The target is the small ribosomal subunit protein uS15c, a chloroplast ribosomal protein from the fern Adiantum capillus-veneris. The site is a mostly helical surface with adjoining loops, where aromatic and aliphatic side chains lie among lysines and arginines.

Target sequence, possibly a single domain of the protein: MKKQESIHTQLPGENVNTGFTASQIYYSTYQVSKLTSHLELHPRDYSSQIGLWKLLGRRKRLLAYLFKKNTGLYERVLTKLGIRGLKVKGR

Starting design, a helical minibinder of 92 residues: NLFERMDSLADEAVEILAEGEDVSEELIDEMIEASIDHLEAMKKVKDPDSDYAKELIKEGMKLRRAMLKIPSLEEDQVRLARMILKVPEAMQ

Backbone model:
């Protein structure tokens, strides 16, 4: 079964998934900025601290997925957001 | 037991780093899960002057100090760990 040349991008799952992943990383980074600013004003808000730990964990998993599936896009996302990449074993 | 888990994770990370090795992503993830569980427990504290509350704060600080020694910890995770450590100091 072939859906080549349809108006969606590539085969289902591959390019759509990495584009969606990049969008989720951008949005999560925006959310990180908002929660961090909130915590500077409300440092004892434990629920927000918990939320931020979970958000950072999710972003890390999205970055790991993107690194595996589209390393070029991964590098561009890191550069745009100014964040350090996933640790590379052995350098 | 949360206290034992936090204490054990902090000690393991410090021992790995003292041997010149890097802390694995798996251990970092366990420390973060313990950090979340610690904060959930902090939300439930009714008497901040209780021995339980004092021990909870002490162990939470130990865990975050150990996390901050990990060179590969992500920058926003570093910032959050530092912010959490300041909360007890700001109450002094």
């Amino acid at each position: 079964m072939k859906k080549q040349e349809s108006i969606h991008t590539q085969l289902p799952g591959e390019n759509v998934n990495t584009g969606f992943t990049a969008s989720q990383i951008y949005y999560s980074t925006y959310q990180v900025s908002k929660l961090t600013s909130h915590l500077e004003l409300h440092p004892r808000d434990y629920s927000s601290q918990i939320g931020l730990w979970k958000l950072l964990g999710r972003r890390k998993r999205l970055l790991a997925y993107l690194f595996k599936k589209n390393t070029g896009l991964y590098e561009r996302v890191l550069t745009k957001l100014g964040i350090r990449g996933l640790k590379v074993k052995g350098r | 037991n949360l206290f034992e888990r936090m204490d054990s994770l902090a000690d393991e990370a410090v021992e790995i780093l003292a041997e010149g090795e890097d802390v694995s992503e798996e251990l970092i993830d366990e420390m973060i899960e313990a950090s979340i569980d610690h904060l959930e427990a902090m939300k439930k504290v009714k008497d901040p002057d209780s021995d339980y509350a004092k021990e909870l704060i002490k162990e939470g600080m130990k865990l975050r100090r150990a996390m901050l020694k990990i060179p590969s910890l992500e920058e926003d995770q570093v910032r959050l760990a530092r912010m959490i450590l300041k909360v007890p100091e700001a109450m002094q």

All structures and effects on binding here are computed, not measured, and reflect how a structure prediction model judges the interface. Each round mutates the incumbent, the best design so far, and is compared with it.

Round 1 tries S8G/D22E, in helix 1 and a loop of the binder, where neither original residue keeps a steady hold on the target. The pair is predicted to be tolerated, and the starting design remains the incumbent. The replacements make no lasting contact either, which probably explains the tie.

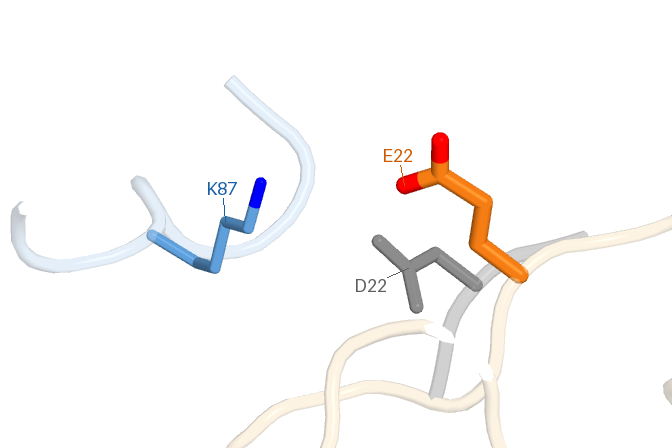
D22E near target Lys87, with the old side chain in gray, the new one in orange and the target in blue. Here and below, any dashes link polar atoms that lie close in one sampled model; the text follows the consensus of the predictions, so the two can differ.

Round 2, D22E/I84Q, pairs the same loop mutation with one in helix 4, where binder Ile84 rests against target Gln49 and Trp53. The variant ranks about level and is not kept. Gln84 retains those contacts and hydrogen bonds to both residues, while binder Val87 reaches target Tyr46 and binder Ala90 gains a backbone hydrogen bond to target Arg44. The new bonds may simply repay the cost of burying a polar amide.

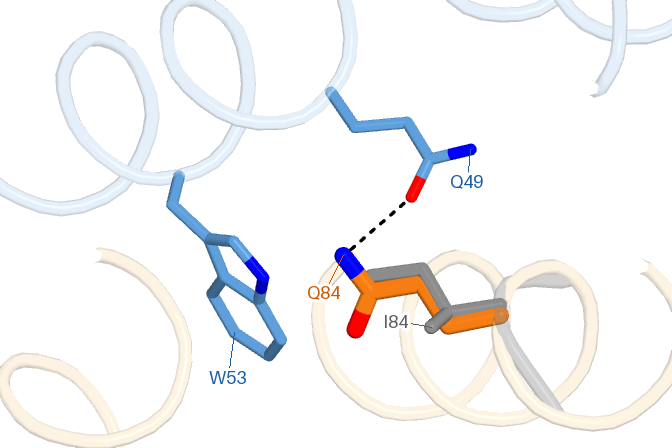
I84Q with target Gln49 and Trp53.

Round 3 makes Q77W in helix 4, replacing a glutamine that lies against target Trp53 and Leu56. The modelled interaction gets much weaker. The new tryptophan touches both residues plus target Gly57, and binder Glu25 gains contacts with target Lys60, Leu86 and Lys87, but binder Ala81 loses target Trp53. The bulky ring plausibly stops helix 4 from seating closely.

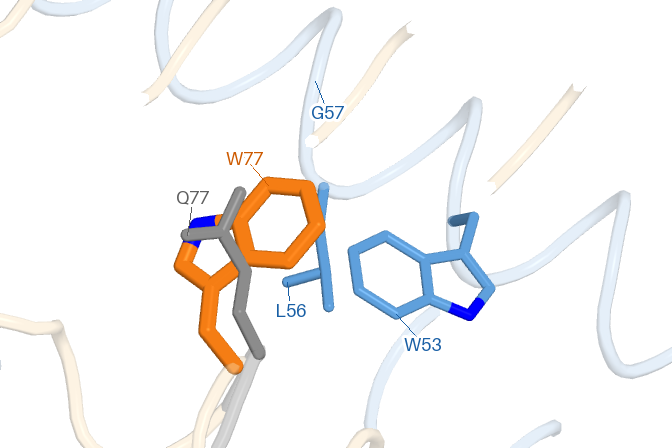
Q77W with target Trp53, Leu56 and Gly57.

Round 4 tests L39F/S72T. Binder Leu39, in helix 2, sits against target Tyr46, Gln49 and Ile50, while the binder's loop residue Ser72 grazes target Lys87. The pair underperforms badly in silico. Phe39 adds target Trp53 to the leucine's partners, Thr72 settles against target Lys87, and binder Ala81 again parts from Trp53. Crowding around that tryptophan is possible, though neither mutation can be blamed alone.

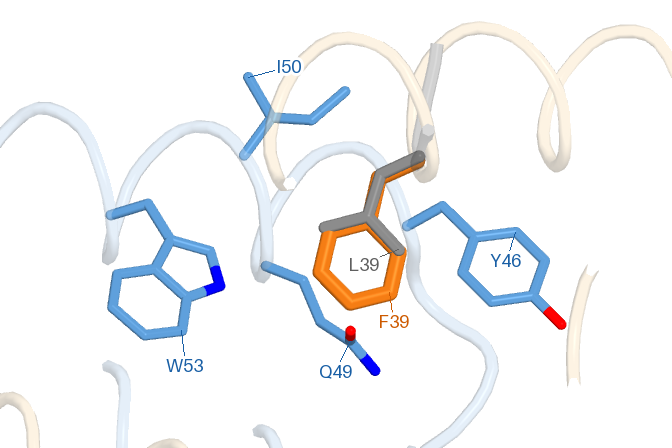
L39F with target Tyr46, Gln49, Ile50 and Trp53.

Round 5 puts E40W/K43W into helix 2. Binder Glu40 touches target Ile50, and binder Lys43 lies along target Tyr46 and hydrogen bonds to target Ser47. The ranking hardly moves, so the incumbent stays. The tryptophans cover the same residues without the bond to Ser47, and binder Met91 gains a backbone hydrogen bond to target Arg44. Extra aromatic surface seems to buy little here.

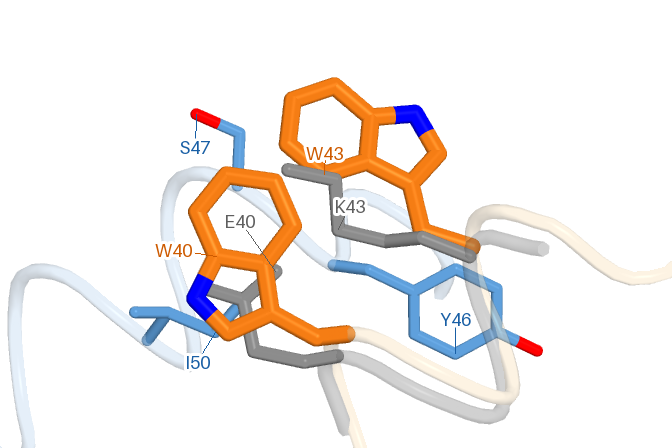
E40W/K43W with target Tyr46, Ser47 and Ile50.

Round 6 introduces P71Y at a binder loop proline with no stable target contact. It is predicted to be severely damaging. The variant cannot be placed on the target with confidence, so contacts offer no explanation. Proline restricts the backbone and may shape the loop leading into helix 4.

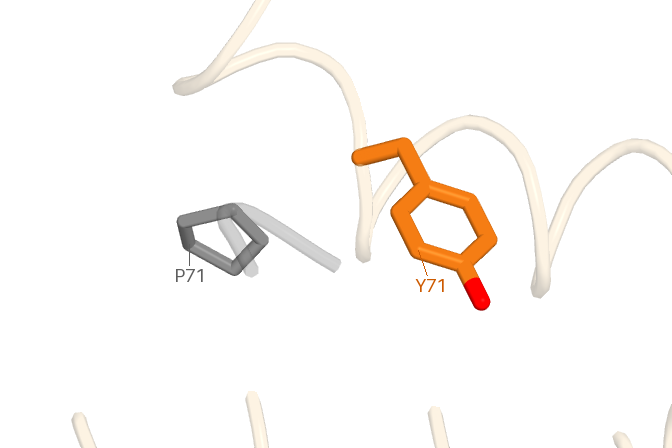
P71Y, with the variant laid onto the earlier design's pose and no target residue near enough to draw.

Round 7 tries E25N in helix 2, where binder Glu25 forms a salt bridge with target Lys60. Predicted binding is essentially unchanged, and the mutation is set aside. The shorter, neutral Asn25 only brushes that lysine, suggesting that this bridge is dispensable in the starting design.

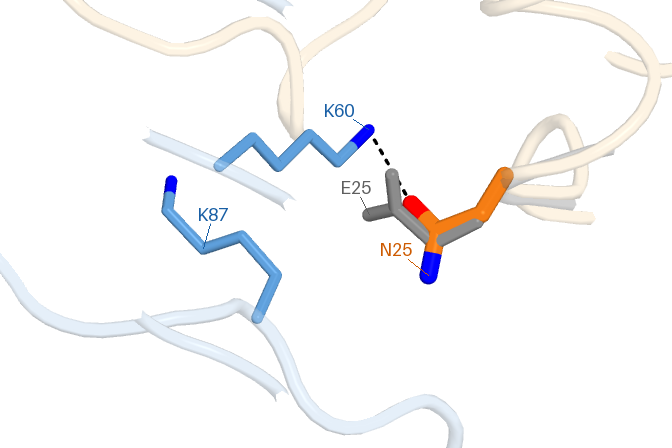
E25N with target Lys60 and Lys87.

Round 8 makes E75P at the start of helix 4, where the glutamate scarcely reaches target Arg84. The variant outperforms the starting design in silico and becomes the incumbent. Pro75 rests against that arginine, and binder Ser72 gains a backbone hydrogen bond to it. Target Lys87 also picks up a backbone hydrogen bond from binder Val23 and contact with binder Glu25. Proline suits the first turn of a helix and may steady this region against the target's loop.

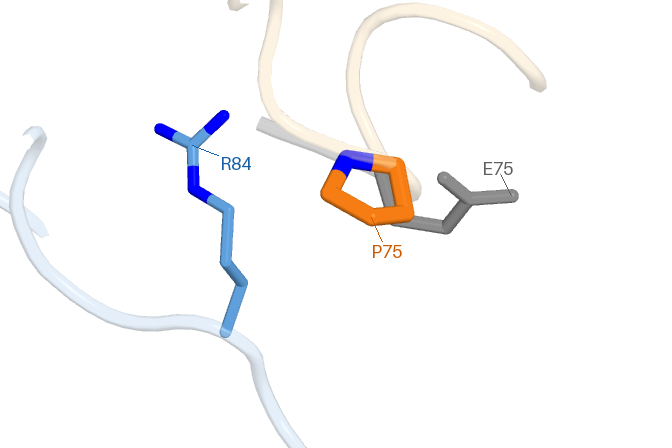
E75P with target Arg84.

Round 9 applies E25Q to a binder glutamate that now both pairs with target Lys60 and leans on target Lys87. It is predicted to diminish binding. Gln25 still touches Lys87, but the salt bridge becomes a hydrogen bond, and binder Val23 loses its bond to Lys87. Since neutral asparagine is tolerated in round 7, the cost may lie in disturbing the loop contacts that come with E75P, more than in charge alone.

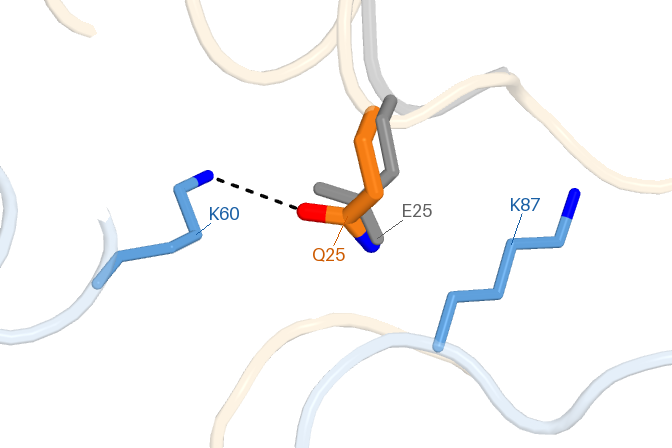
E25Q with target Lys60 and Lys87.

Round 10 tests I84Q/M91E. Binder Ile84 contacts target Gln49 and Trp53, and Met91, in the binder's tail, contacts target Arg44. The modelled interaction holds steady, and the incumbent stands. Gln84 again hydrogen bonds to both partners, Glu91 has no regular partner, and binder Leu39 gains contact with target Tyr46. Position 84 apparently accepts either hydrophobic packing or a hydrogen-bonded amide.

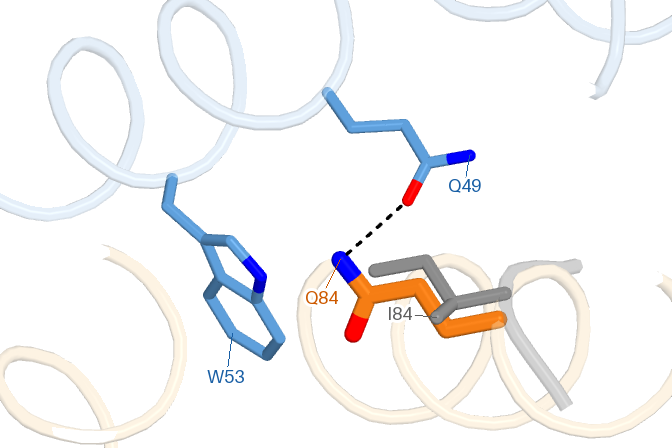
I84Q beside target Gln49 and Trp53.

Round 11 brings D29E/E40R to helix 2, where binder Asp29 forms a salt bridge with target Lys60 and binder Glu40 touches target Ile50. The variant ranks worse. Glu29 loses the bridge, Arg40 sits near the likewise positive target Lys54, and binder Asp22, Val23 and Glu25 lose contacts with target Lys87. Lost pairing, repulsion or both could be responsible.

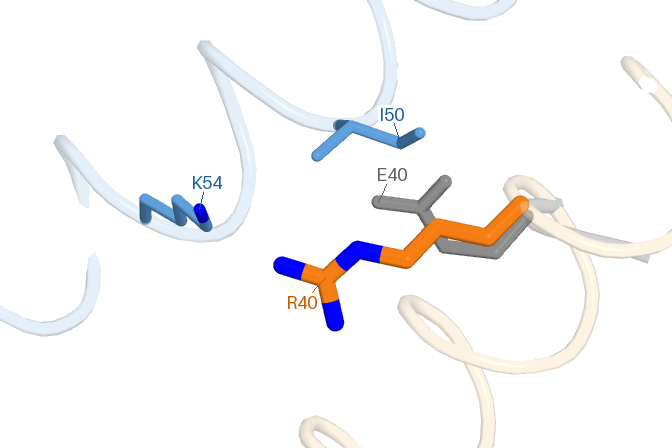
E40R with target Ile50 and Lys54.

Round 12 tries S35E at a helix 2 serine touching target Trp53. The mutation is predicted to be neutral and is not adopted. Glu35 touches the same ring and finds no charged partner, which may be why it adds nothing.

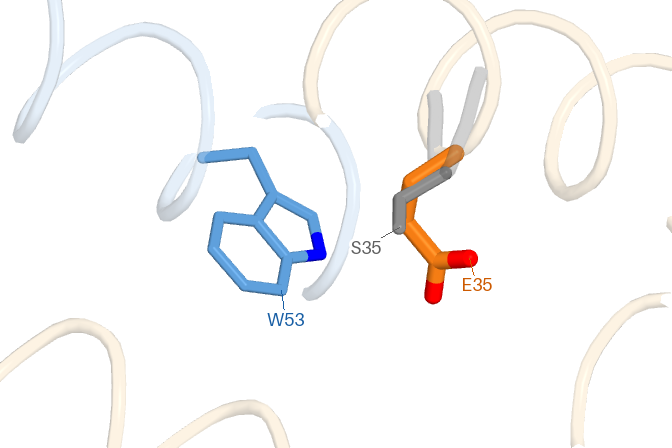
S35E with target Trp53.

Round 13 takes M91E alone, replacing the tail methionine that lies on target Arg44. The variant ties with the incumbent in silico and is left behind. Despite its opposite charge, Glu91 only skims the arginine, and binder Leu73 loses a backbone hydrogen bond to target Arg84. The tail may be too mobile to hold a salt bridge.

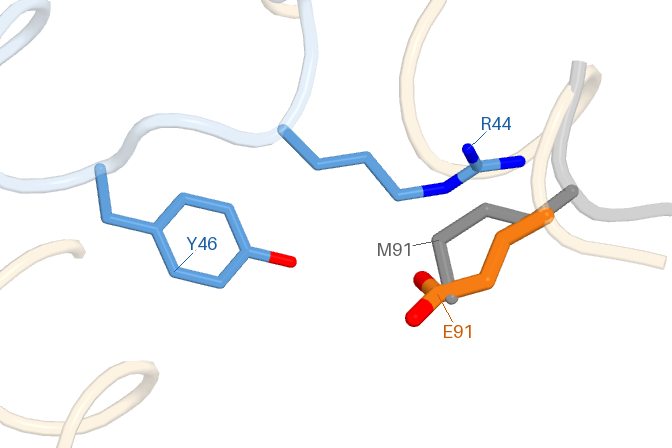
M91E with target Arg44 and Tyr46.

Round 14 makes R79S in helix 4, where the arginine leans on target Thr36. The ranking stays about the same, as does the incumbent's sequence, since the mutation is not kept. Ser79 has no steady contact, and binder Val87 lets go of target Arg44, so these contacts seem to contribute little.

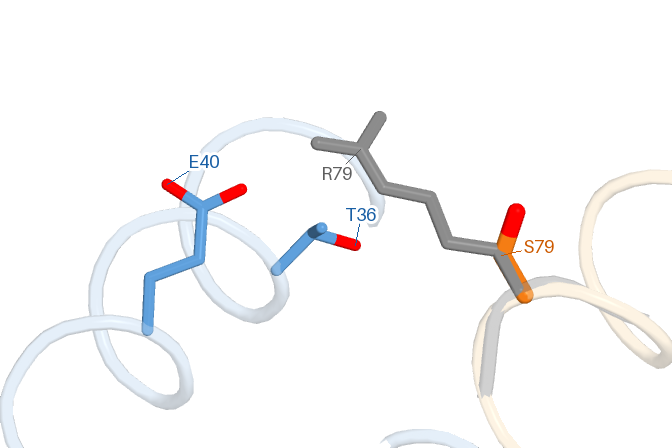
R79S with target Thr36 and Glu40.

Round 15 tests I32L at a helix 2 isoleucine set against target Trp53. Predicted binding falls sharply. Leu32 still touches the ring, and binder Lys43 gains target Ile50, so the contacts do not explain the drop. The exact shape of isoleucine, which branches nearer the backbone, may matter for the fit.

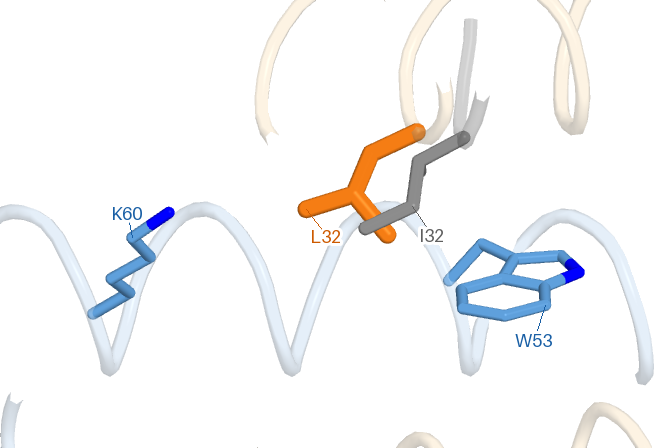
I32L with target Trp53 and Lys60.

Round 16 introduces L39M/K43F. Binder Leu39 contacts target Gln49 and Ile50, and binder Lys43 engages target Tyr46 and Ser47. The pair ranks far worse. Met39 adds target Tyr46, while Phe43 touches Tyr46 and Ile50 but cannot hydrogen bond to Ser47. Binder Glu40 and Met42 lose target Ile50 and Tyr46 respectively, so the new side chains may displace their neighbours, though their separate effects are unknown.

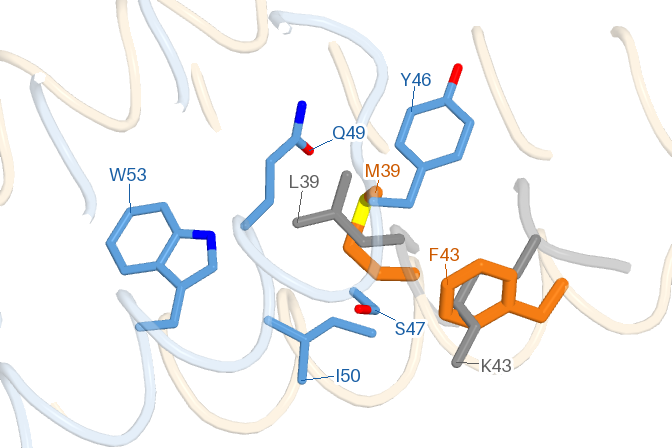
L39M/K43F with target Tyr46, Ser47, Gln49, Ile50 and Trp53.

Round 17 tries E25Q/L39H, altering the binder glutamate beside target Lys60 and Lys87 and the binder leucine on target Gln49 and Ile50. The combination is predicted to be very damaging. His39 keeps the leucine's contacts and hydrogen bonds to target Gln49 and Trp53, while Gln25 has only a hydrogen bond to Lys60. Binder Asp22 and Val23 lose target Lys87, and binder Ser72 loses target Arg84. The drop exceeds that of E25Q alone, suggesting that a rigid ring fits poorly at binder position 39.

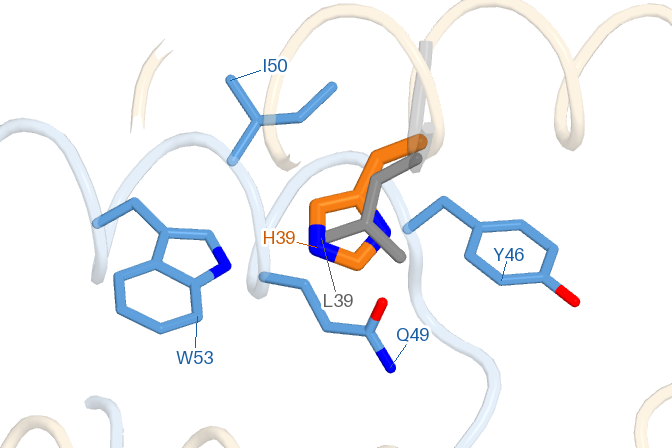
L39H with target Tyr46, Gln49, Ile50 and Trp53.

Round 18 tests E25Q/Q77E. Binder Glu25 pairs with target Lys60 and touches target Lys87, and binder Gln77 lies on target Trp53. The pair is predicted to boost binding, and both mutations join E75P in the incumbent. Glu77 stays on Trp53 and takes over the salt bridge to Lys60. Gln25 and now binder Ile28 touch Lys87, although binder Leu73 loses its backbone bond to target Arg84. Because E25Q alone ranks worse, the gain points to Q77E, which probably offers Lys60 a better placed charge without adding bulk.

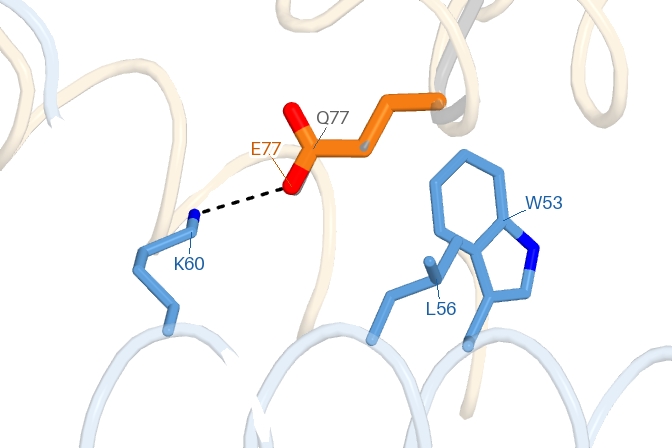
Q77E with target Trp53, Leu56 and Lys60.

Round 19 makes L39K/R64A. Binder Leu39 touches target Gln49 and Ile50, while binder Arg64, in helix 3, has no consistent target contact. The pair is predicted to be tolerated but is not carried forward. Lys39 keeps both contacts and adds target Tyr46, Ala64 stays off the interface, and binder Ile84 loses Gln49. Lysine's flexible hydrocarbon stem may stand in for leucine, though the poor ranking of L39M/K43F cautions that flexibility is no guarantee.

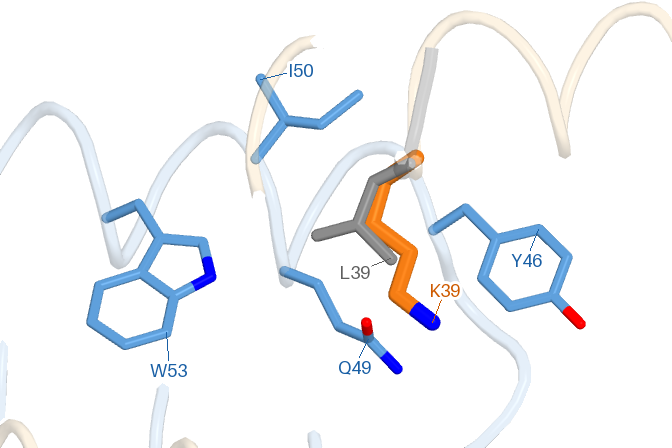
L39K with target Tyr46, Gln49, Ile50 and Trp53.

The best design overall carries E25Q/E75P/Q77E. It ranks far better than the start, and its interface is predicted with confidence.

Final sequence: NLFERMDSLADEAVEILAEGEDVSQELIDEMIEASIDHLEAMKKVKDPDSDYAKELIKEGMKLRRAMLKIPSLEPDEVRLARMILKVPEAMQ

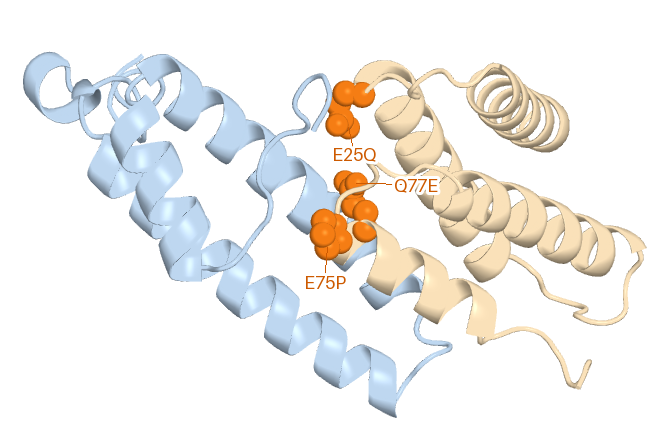
The whole final complex, with the target in pale blue, the binder in pale orange and the E25Q/E75P/Q77E side chains as orange spheres.

The predictions favor a binder that fits closely around target Trp53, using binder Ile32, Ile36, Met67, Leu80, Ala81 and Ile84. Isoleucine is strongly preferred to leucine at position 32, whereas position 84 also accepts glutamine. Next to this core, binder position 39 suits leucine against target Gln49 and Ile50, with lysine tolerated alongside R64A.

Around the core, they favor acidic side chains that reach the target's basic ones: binder Asp29 and Glu77 for target Lys60, binder Glu74 and Asp76 for target Arg59, and binder Asp22 for target Lys87. They also favor proline at binder position 75, against target Arg84, and keeping binder Pro71. Binder positions 35, 79 and 91 appear forgiving of the mutations tried.

The features to avoid, on these predictions, are a bulky ring at binder position 77 and, judging from paired mutations, rings at binder position 39 and a positive charge facing target Lys54. Added contacts are a poor guide when they come at the expense of the fit around target Trp53 or the hold on the target's Arg84 to Lys87 loop.